Biochemist: Which surface of the target, a COI1 F-box domain-containing protein from fabids, does this nanobody cover? Here are the sequences, numbered sequentially along each chain without antibody-specific numbering.

Target: MVEMVWQQLGVGFAFSLKILNLRLCRTVGDESIVAIAEGCPLLEEWNLALCHGVRIVGWSSIGMNCHKLEKLHVNRCRSLCDGGLLALQNGCKQLSVLYMNGCSRITSTAIELFKCYRSDVTIKEEEKMCIGAYVGI

Starting binder: QVQLQESGGGLVQAGGSLRLSCAASGTTFDIYRMGWYRQAPGKEREFVATIRIFDRINYADSVKGRFTISRDNAKNTVYLQMNSLKPEDTAVYYCAVQLLMLGPELYWGQGTQVTVSS

Folding the sequences together gives this model.
């Protein structure tokens, strides 16, 4: 169901979407993220905290397509590993804030490299239930 | 660094067909997207067709219905079947790839000439 809804939103209605909150969406996986990232290239803030189904393909697609992304929430994403962090490092060139805590598959070495390469990005550990100027969309 | 080997270009009469191939090698990163672009003399390089992760395919309007993109994942190779060729399809055709984890930057082949005579 969630994938069908996101496919519909990605067909053109959601092209102008700037803020998306998918915190704790358990049915969201790489295929969904690819569809959203390609269909919503103007996203400025995306909350994917607790989206355990997002793996290297999903993280890479965000870097490939979301050129306007300024804030990304990845708190407690169980499948965010060093390769996923590298994908965000290399692709999300407008990123200014990364909300990240409890990503147990990321090594301290990868975090230190991210900080060195992307000193323009502030890493924050707090978790946000609502994002943007008002809730959601 | 990734290396792209293009083949299959040449001279063909209008209405004819050609099949381009592009094989990617020299990289440990998996492929997000492979595709074809073309550049006619005096014009900017333009999009032709891509095949992306999860077999998501796009074509330029000018080639829809005439060109078919496909891939062989075991060979890291993309193909462009070009049917019903027109003189306006004359261009250098470039293979391009995006690699996982490396961001949106395209890596380019050297190009192969396609010439369609009337």

Structural biologist: A largely helical face, with acidic Asp30, Glu31 and Glu38 beside hydrophobic Val34, Ile56, Val57 and Met64. Every structure and binding effect we discuss is computed rather than measured. Each mutant is compared with the reference, the best design so far, initially the starting binder.

Biochemist: What's the likely effect of leucine in place of the binder's Phe54 and phenylalanine in place of Leu99?

Structural biologist: Likely no real change, so the reference stays. In CDR2, Leu54 keeps the target's Glu31 and Val34 but loses Asp30 and Val57. Either residue at 99, in CDR3, only grazes the target's Met64.

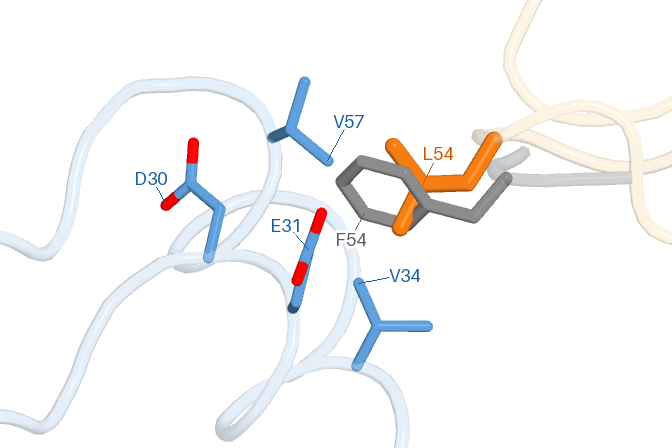
Leucine in place of Phe54 near target Asp30, Glu31, Val34 and Val57, with the old side chain gray, the new orange and the target blue. Dashes in these pictures mark polar contacts in a single prediction; the text counts only contacts that most of the models share.

Biochemist: I can only afford improvements. Do phenylalanine in place of Tyr32, methionine in place of Ile53, and serines in place of Leu99 and Pro104 qualify?

Structural biologist: They don't; predicted binding drops sharply, and no reliable pose emerges. In CDR1, Tyr32 hydrogen-bonds to the target's Glu38 and Asn65. Losing its hydroxyl may matter, but four mutations share the blame.

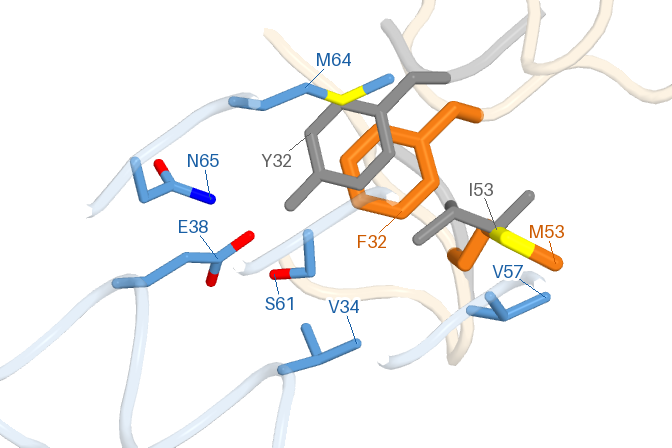
Phenylalanine in place of Tyr32 and methionine in place of Ile53, near target Val34, Glu38, Val57 and Asn65.

Biochemist: Is binding lost with asparagine in place of Tyr32, alanine in place of Arg52, valine in place of Leu99 and arginine in place of Leu102?

Structural biologist: Yes, predicted binding declines steeply, and the placement is uncertain. Tyr32 and Arg52 both hold the target's Glu38 in the reference, so replacing them together could be costly.

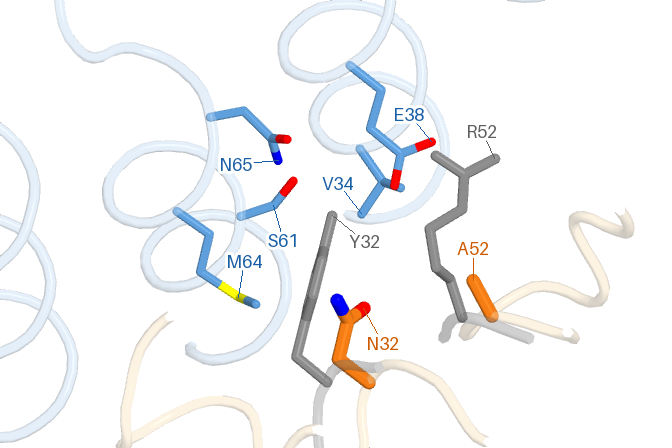
Asparagine in place of Tyr32 and alanine in place of Arg52, near target Glu38, Met64 and Asn65.

Biochemist: How's binding affected by glycine in place of Asp55 and phenylalanine in place of Met101?

Structural biologist: Very negatively, in the prediction, with no trustworthy pose. Met101 lies against the target's Ile56, Gly83 and Ala87, where a rigid ring may fit poorly. The glycine could also contribute.

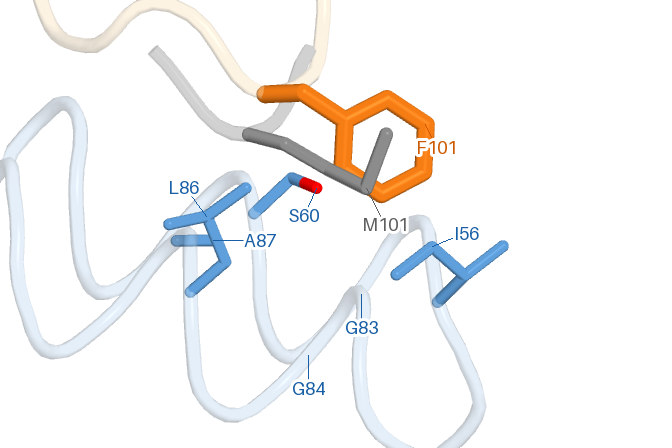
Phenylalanine in place of Met101, near target Ile56, Ser60, Gly83 and Ala87.

Biochemist: What's the likely effect of lysine in place of Arg56?

Structural biologist: Likely a gain in binding, making this the reference. Arg56's salt bridge to the target's Glu38 dwindles to a light touch from lysine, while the binder's Arg33 gains a bridge there. Perhaps the arginines were competing for one carboxylate.

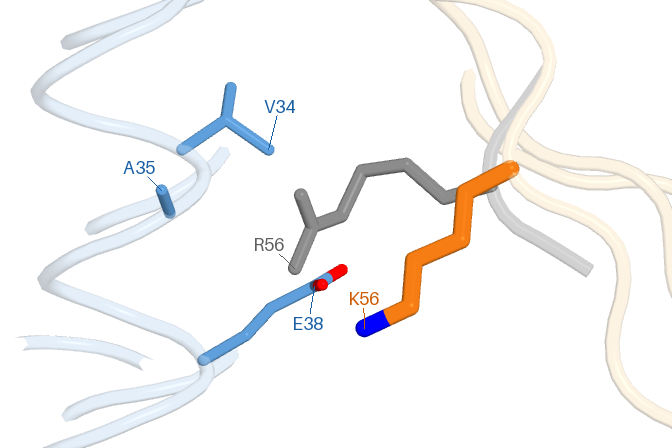
Lysine in place of Arg56, near target Val34, Ala35 and Glu38.

Biochemist: Do alanine in place of Leu99 and asparagine in place of Met101 qualify as an improvement?

Structural biologist: They don't; predicted binding falls a long way. Position 99 remains peripheral. Asn101 still touches the target's Ile56 but loses methionine's packing on Gly83 and backbone hydrogen bonds to Ser60 and Asn90. A short polar side chain probably seats the loop poorly.

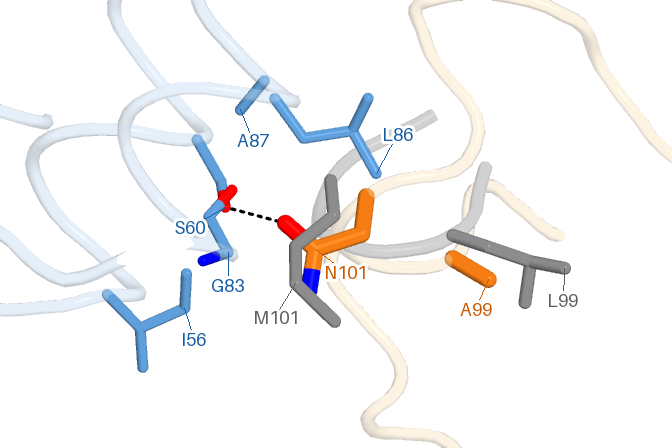
Asparagine in place of Met101 and alanine in place of Leu99, with target Ile56, Ser60 and Gly83.

Biochemist: Is binding lost with leucine in place of Phe54 and tyrosine in place of Pro104?

Structural biologist: Yes, a large loss is predicted, without a dependable pose. Leu54 was tolerated earlier, so I suspect position 104, where proline rests on the target's Met64 and His67 and may stiffen CDR3.

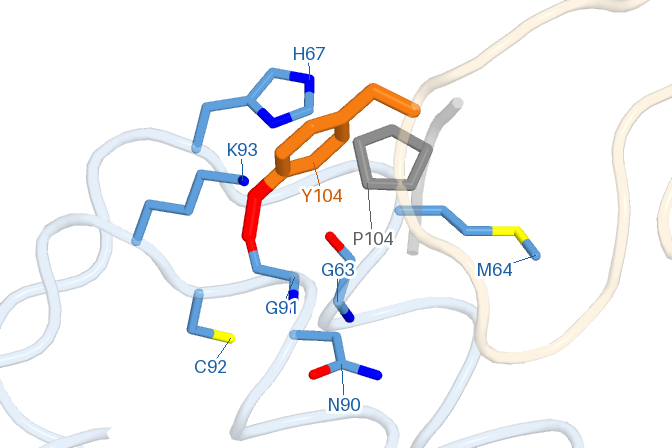
Tyrosine in place of Pro104, near target Gly63, Met64 and His67.

Biochemist: How's binding affected by serine in place of Arg52?

Structural biologist: It isn't, really, in the prediction, and the reference stands. The salt bridge from 52 to the target's Glu38 disappears, but the binder's Arg33, Ile53 and Gln98 pick up the target's Asn65, Val34 and Met64, respectively, which may compensate.

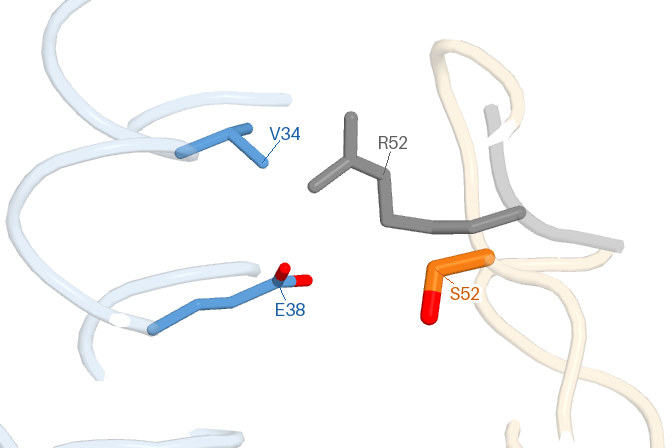
Serine in place of Arg52, near target Val34 and Glu38.

Biochemist: What's the likely effect of glycine in place of Asp55 alone?

Structural biologist: Likely a loss in binding. Neither residue steadily touches the target, yet Tyr32 loses its hydrogen bond to the target's Asn65. Glycine may loosen CDR2 and disturb its neighbors.

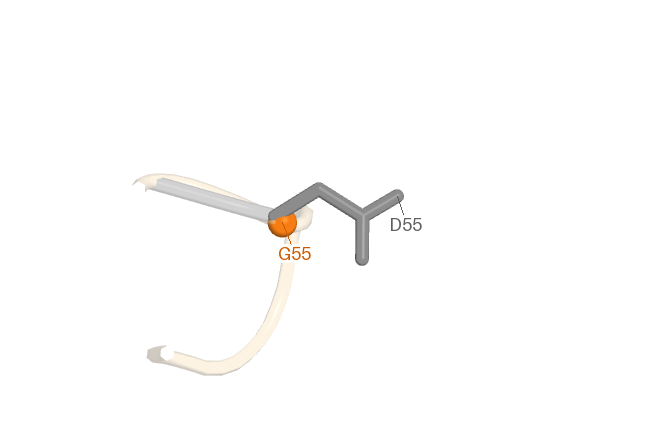
Glycine in place of Asp55, with no target residue close enough to draw.

Biochemist: Would lysine in place of the binder's Asp30 and tyrosine in place of Phe54 earn a place in my budget?

Structural biologist: They would; predicted binding goes up, and both enter the reference. The contacts don't explain it: position 30 has no steady partner, and tyrosine covers the same residues as phenylalanine. Swapping negative for positive charge might suit this acidic surface.

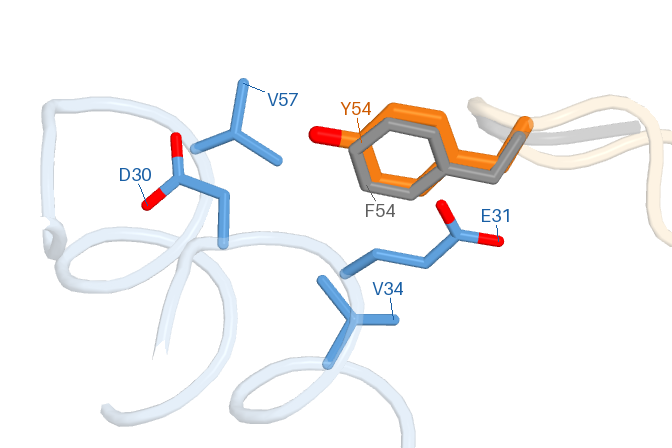
Tyrosine in place of Phe54, near target Asp30, Glu31, Val34 and Val57.

Biochemist: Is binding lost with glycine in place of Asp55 and isoleucine in place of Leu100?

Structural biologist: Yes, predicted binding declines heavily. Position 100 shifts from the target's Val57 to Ile56, Ser60 and Met64, while Met101 loses the target's Ala87. Glycine was unfavorable alone, so isoleucine's share is unclear.

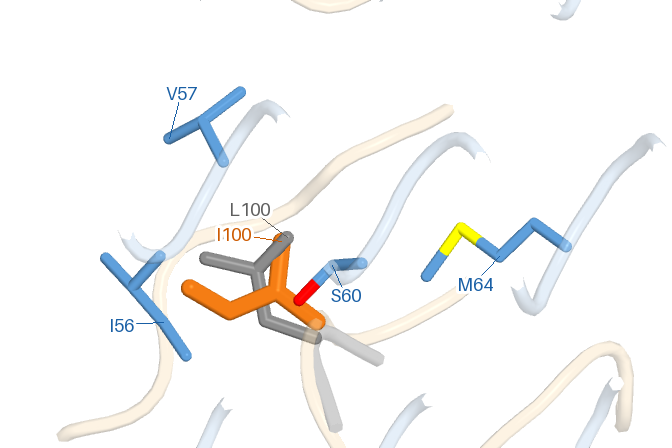
Isoleucine in place of Leu100, near target Ile56, Val57, Ser60 and Met64.

Biochemist: How's binding affected by arginine in place of Lys56 and isoleucine in place of Leu100?

Structural biologist: Negatively, by prediction. Ile100 keeps the target's Val57 and adds Ser60. Arg56 bridges to the target's Glu38, as Lys56 does in the current reference, but Arg33 loses its own bridge, again suggesting crowding.

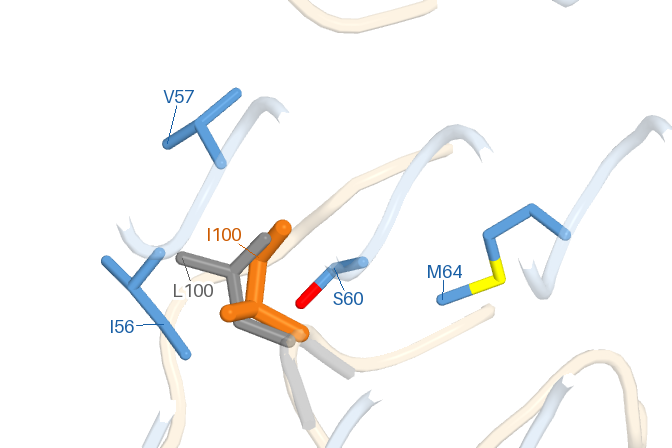
Isoleucine in place of Leu100, beside target Ile56, Val57, Ser60 and Met64.

Biochemist: What's the likely effect of those same two mutations plus serine in place of Arg52 and phenylalanine in place of Tyr54?

Structural biologist: Likely a gain, and all four pass into the reference. Ser52 hydrogen-bonds to the target's Glu38, both Arg33 and Arg56 bridge to it, and Arg33 adds the target's Asn65. Phe54 loses the target's Val57. Serine plausibly makes room for the remaining arginines, though its effect isn't isolated here.

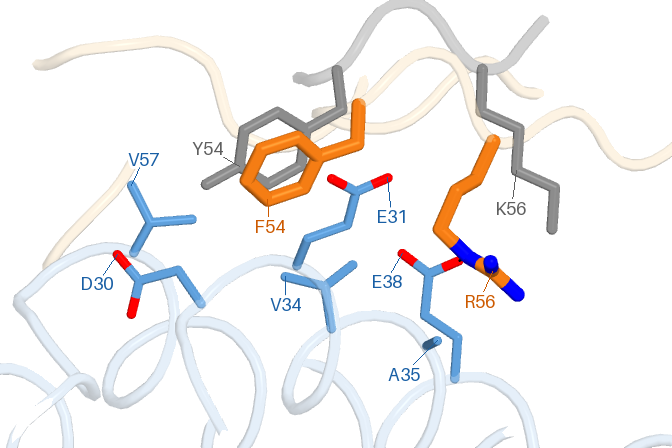
Phenylalanine in place of Tyr54 and arginine in place of Lys56, near target Glu31, Val34, Ala35 and Glu38.

Biochemist: Are phenylalanines in place of Tyr32 and Gln98, isoleucine in place of Phe54 and asparagine in place of Leu102 worth paying for?

Structural biologist: They aren't; predicted binding plunges, and the pose is unresolved. Tyr32's hydroxyl goes again, along with the ring at 54 that covers the target's Asp30, Glu31 and Val34. I can't single out a cause.

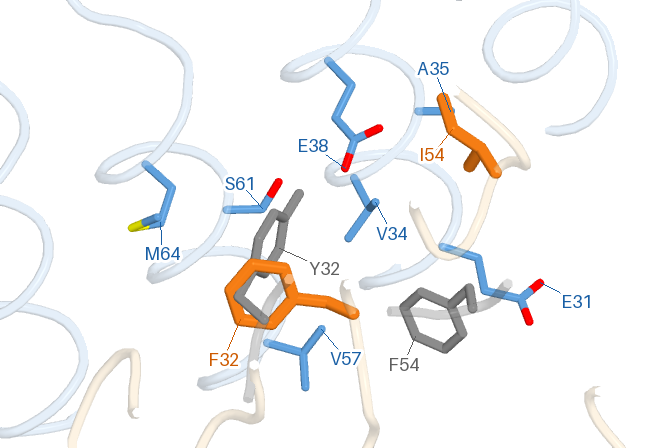
Phenylalanine in place of Tyr32 and isoleucine in place of Phe54, near target Glu31, Val34, Glu38 and Met64.

Biochemist: Is binding lost with methionine in place of Tyr32, asparagine in place of Ser52, isoleucine in place of Arg56 and threonine in place of Gln98?

Structural biologist: Yes, predicted binding declines. Asn52 and Thr98 preserve their predecessors' contacts. Met32 packs against the target but drops the hydrogen bonds to its Glu38 and Asn65, and the salt bridge from 56 vanishes. Hydrophobic contact apparently doesn't replace those polar links.

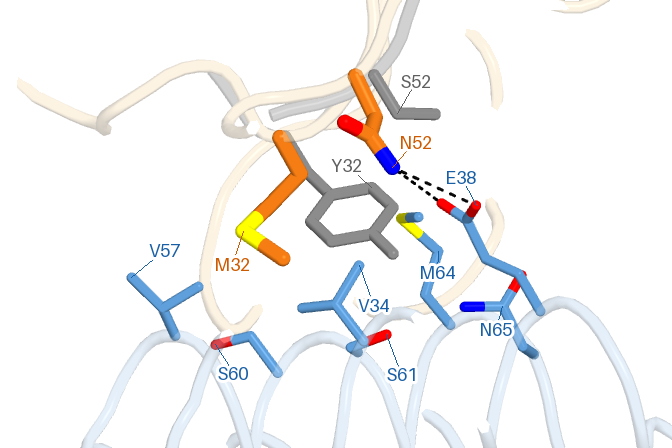
Methionine in place of Tyr32 and asparagine in place of Ser52, near target Glu38, Ser61, Met64 and Asn65.

Biochemist: How's binding affected by arginine in place of Ser52 and alanine in place of Ile100?

Structural biologist: Very negatively, the prediction says. Arg52 bridges to the target's Glu38, but Arg33 loses both that residue and Asn65. Alanine also gives up isoleucine's packing on the target's Val57 and Ser60. Crowding and lost packing could both count.

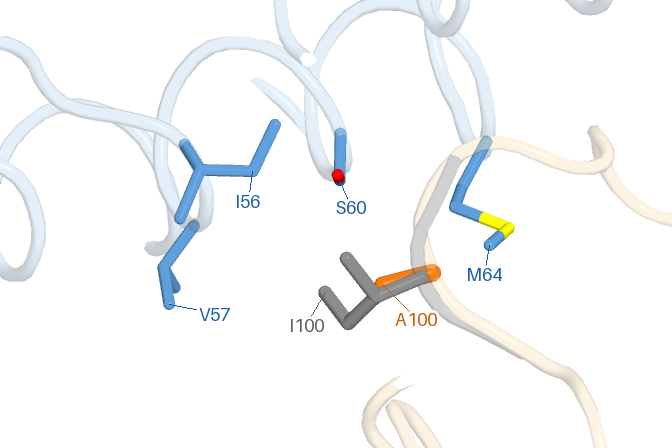
Alanine in place of Ile100, near target Ile56, Val57, Ser60 and Met64.

Biochemist: What's the likely effect of arginine in place of Asn58?

Structural biologist: Likely no real change, so it isn't kept. Neither side chain at this CDR2 position makes lasting contact, and extra positive charge alone seems insufficient.

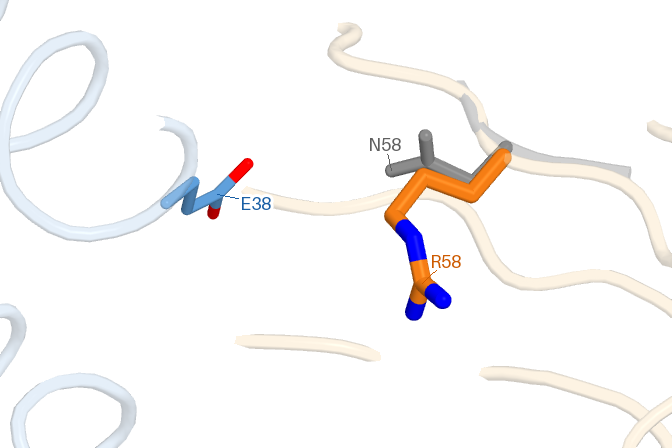
Arginine in place of Asn58, with target Glu38.

Biochemist: Do valine in place of Tyr32, tyrosine in place of Phe54, leucine in place of Met101 and histidine in place of Pro104 qualify for my budget?

Structural biologist: They don't; predicted binding goes far down. Tyr54 and Leu101 preserve the old contacts, and His104 adds hydrogen bonds to the target's backbone. Val32, however, keeps only the target's Met64, making tyrosine's lost interactions a plausible cause.

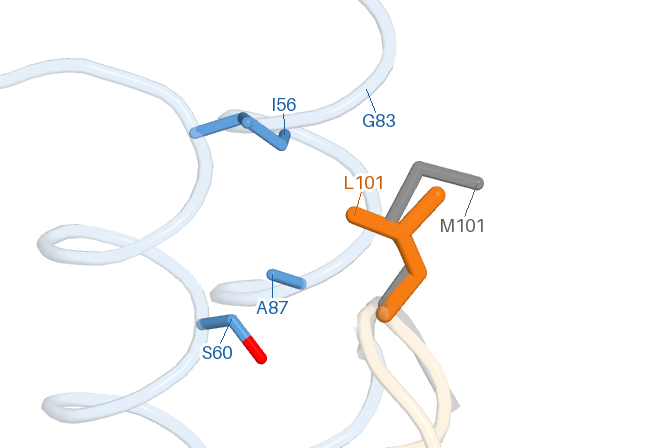
Leucine in place of Met101, near target Ile56, Ser60, Gly83 and Ala87.

Biochemist: Which design is best overall?

Structural biologist: The one with lysine in place of the binder's Asp30, serine in place of Arg52 and isoleucine in place of Leu100. It is predicted to bind far better than the start, with a confidently modelled interface.

Final binder: QVQLQESGGGLVQAGGSLRLSCAASGTTFKIYRMGWYRQAPGKEREFVATISIFDRINYADSVKGRFTISRDNAKNTVYLQMNSLKPEDTAVYYCAVQLIMLGPELYWGQGTQVTVSS

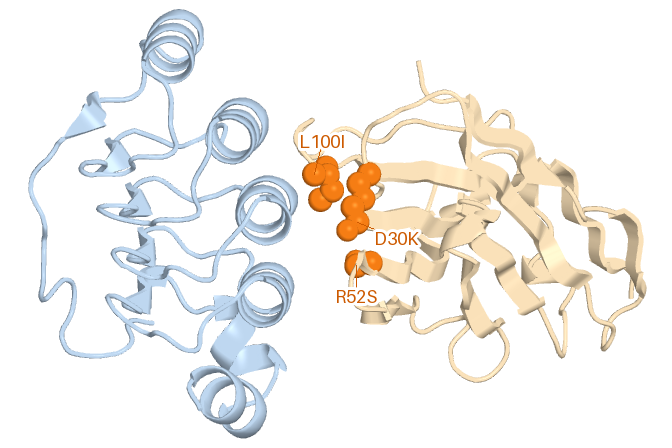
The final complex, target pale blue and binder pale orange, with side chains that differ from the start as orange spheres.

Biochemist: So what does this target want from a binder?

Structural biologist: The predictions favor surrounding its Glu38 with Tyr32, Arg33, Arg56 and a small polar residue at 52, with Tyr32 and Arg33 also reaching its Asn65. They favor hydrophobic Ile53 and an aromatic ring at 54 over its Val34, though leucine at 54 can be tolerated. In CDR3, they favor a branched hydrophobic residue at 100 against its Val57 and Ser60, methionine at 101 against its Ile56 and Gly83, and Gln98 and Pro104 on its Met64.

They argue against glycine at 55 and arginines at 33, 52 and 56 together. Replacing Tyr32, Met101 or Pro104, or shrinking position 100, also looks unfavorable, although that evidence comes only from combined mutations.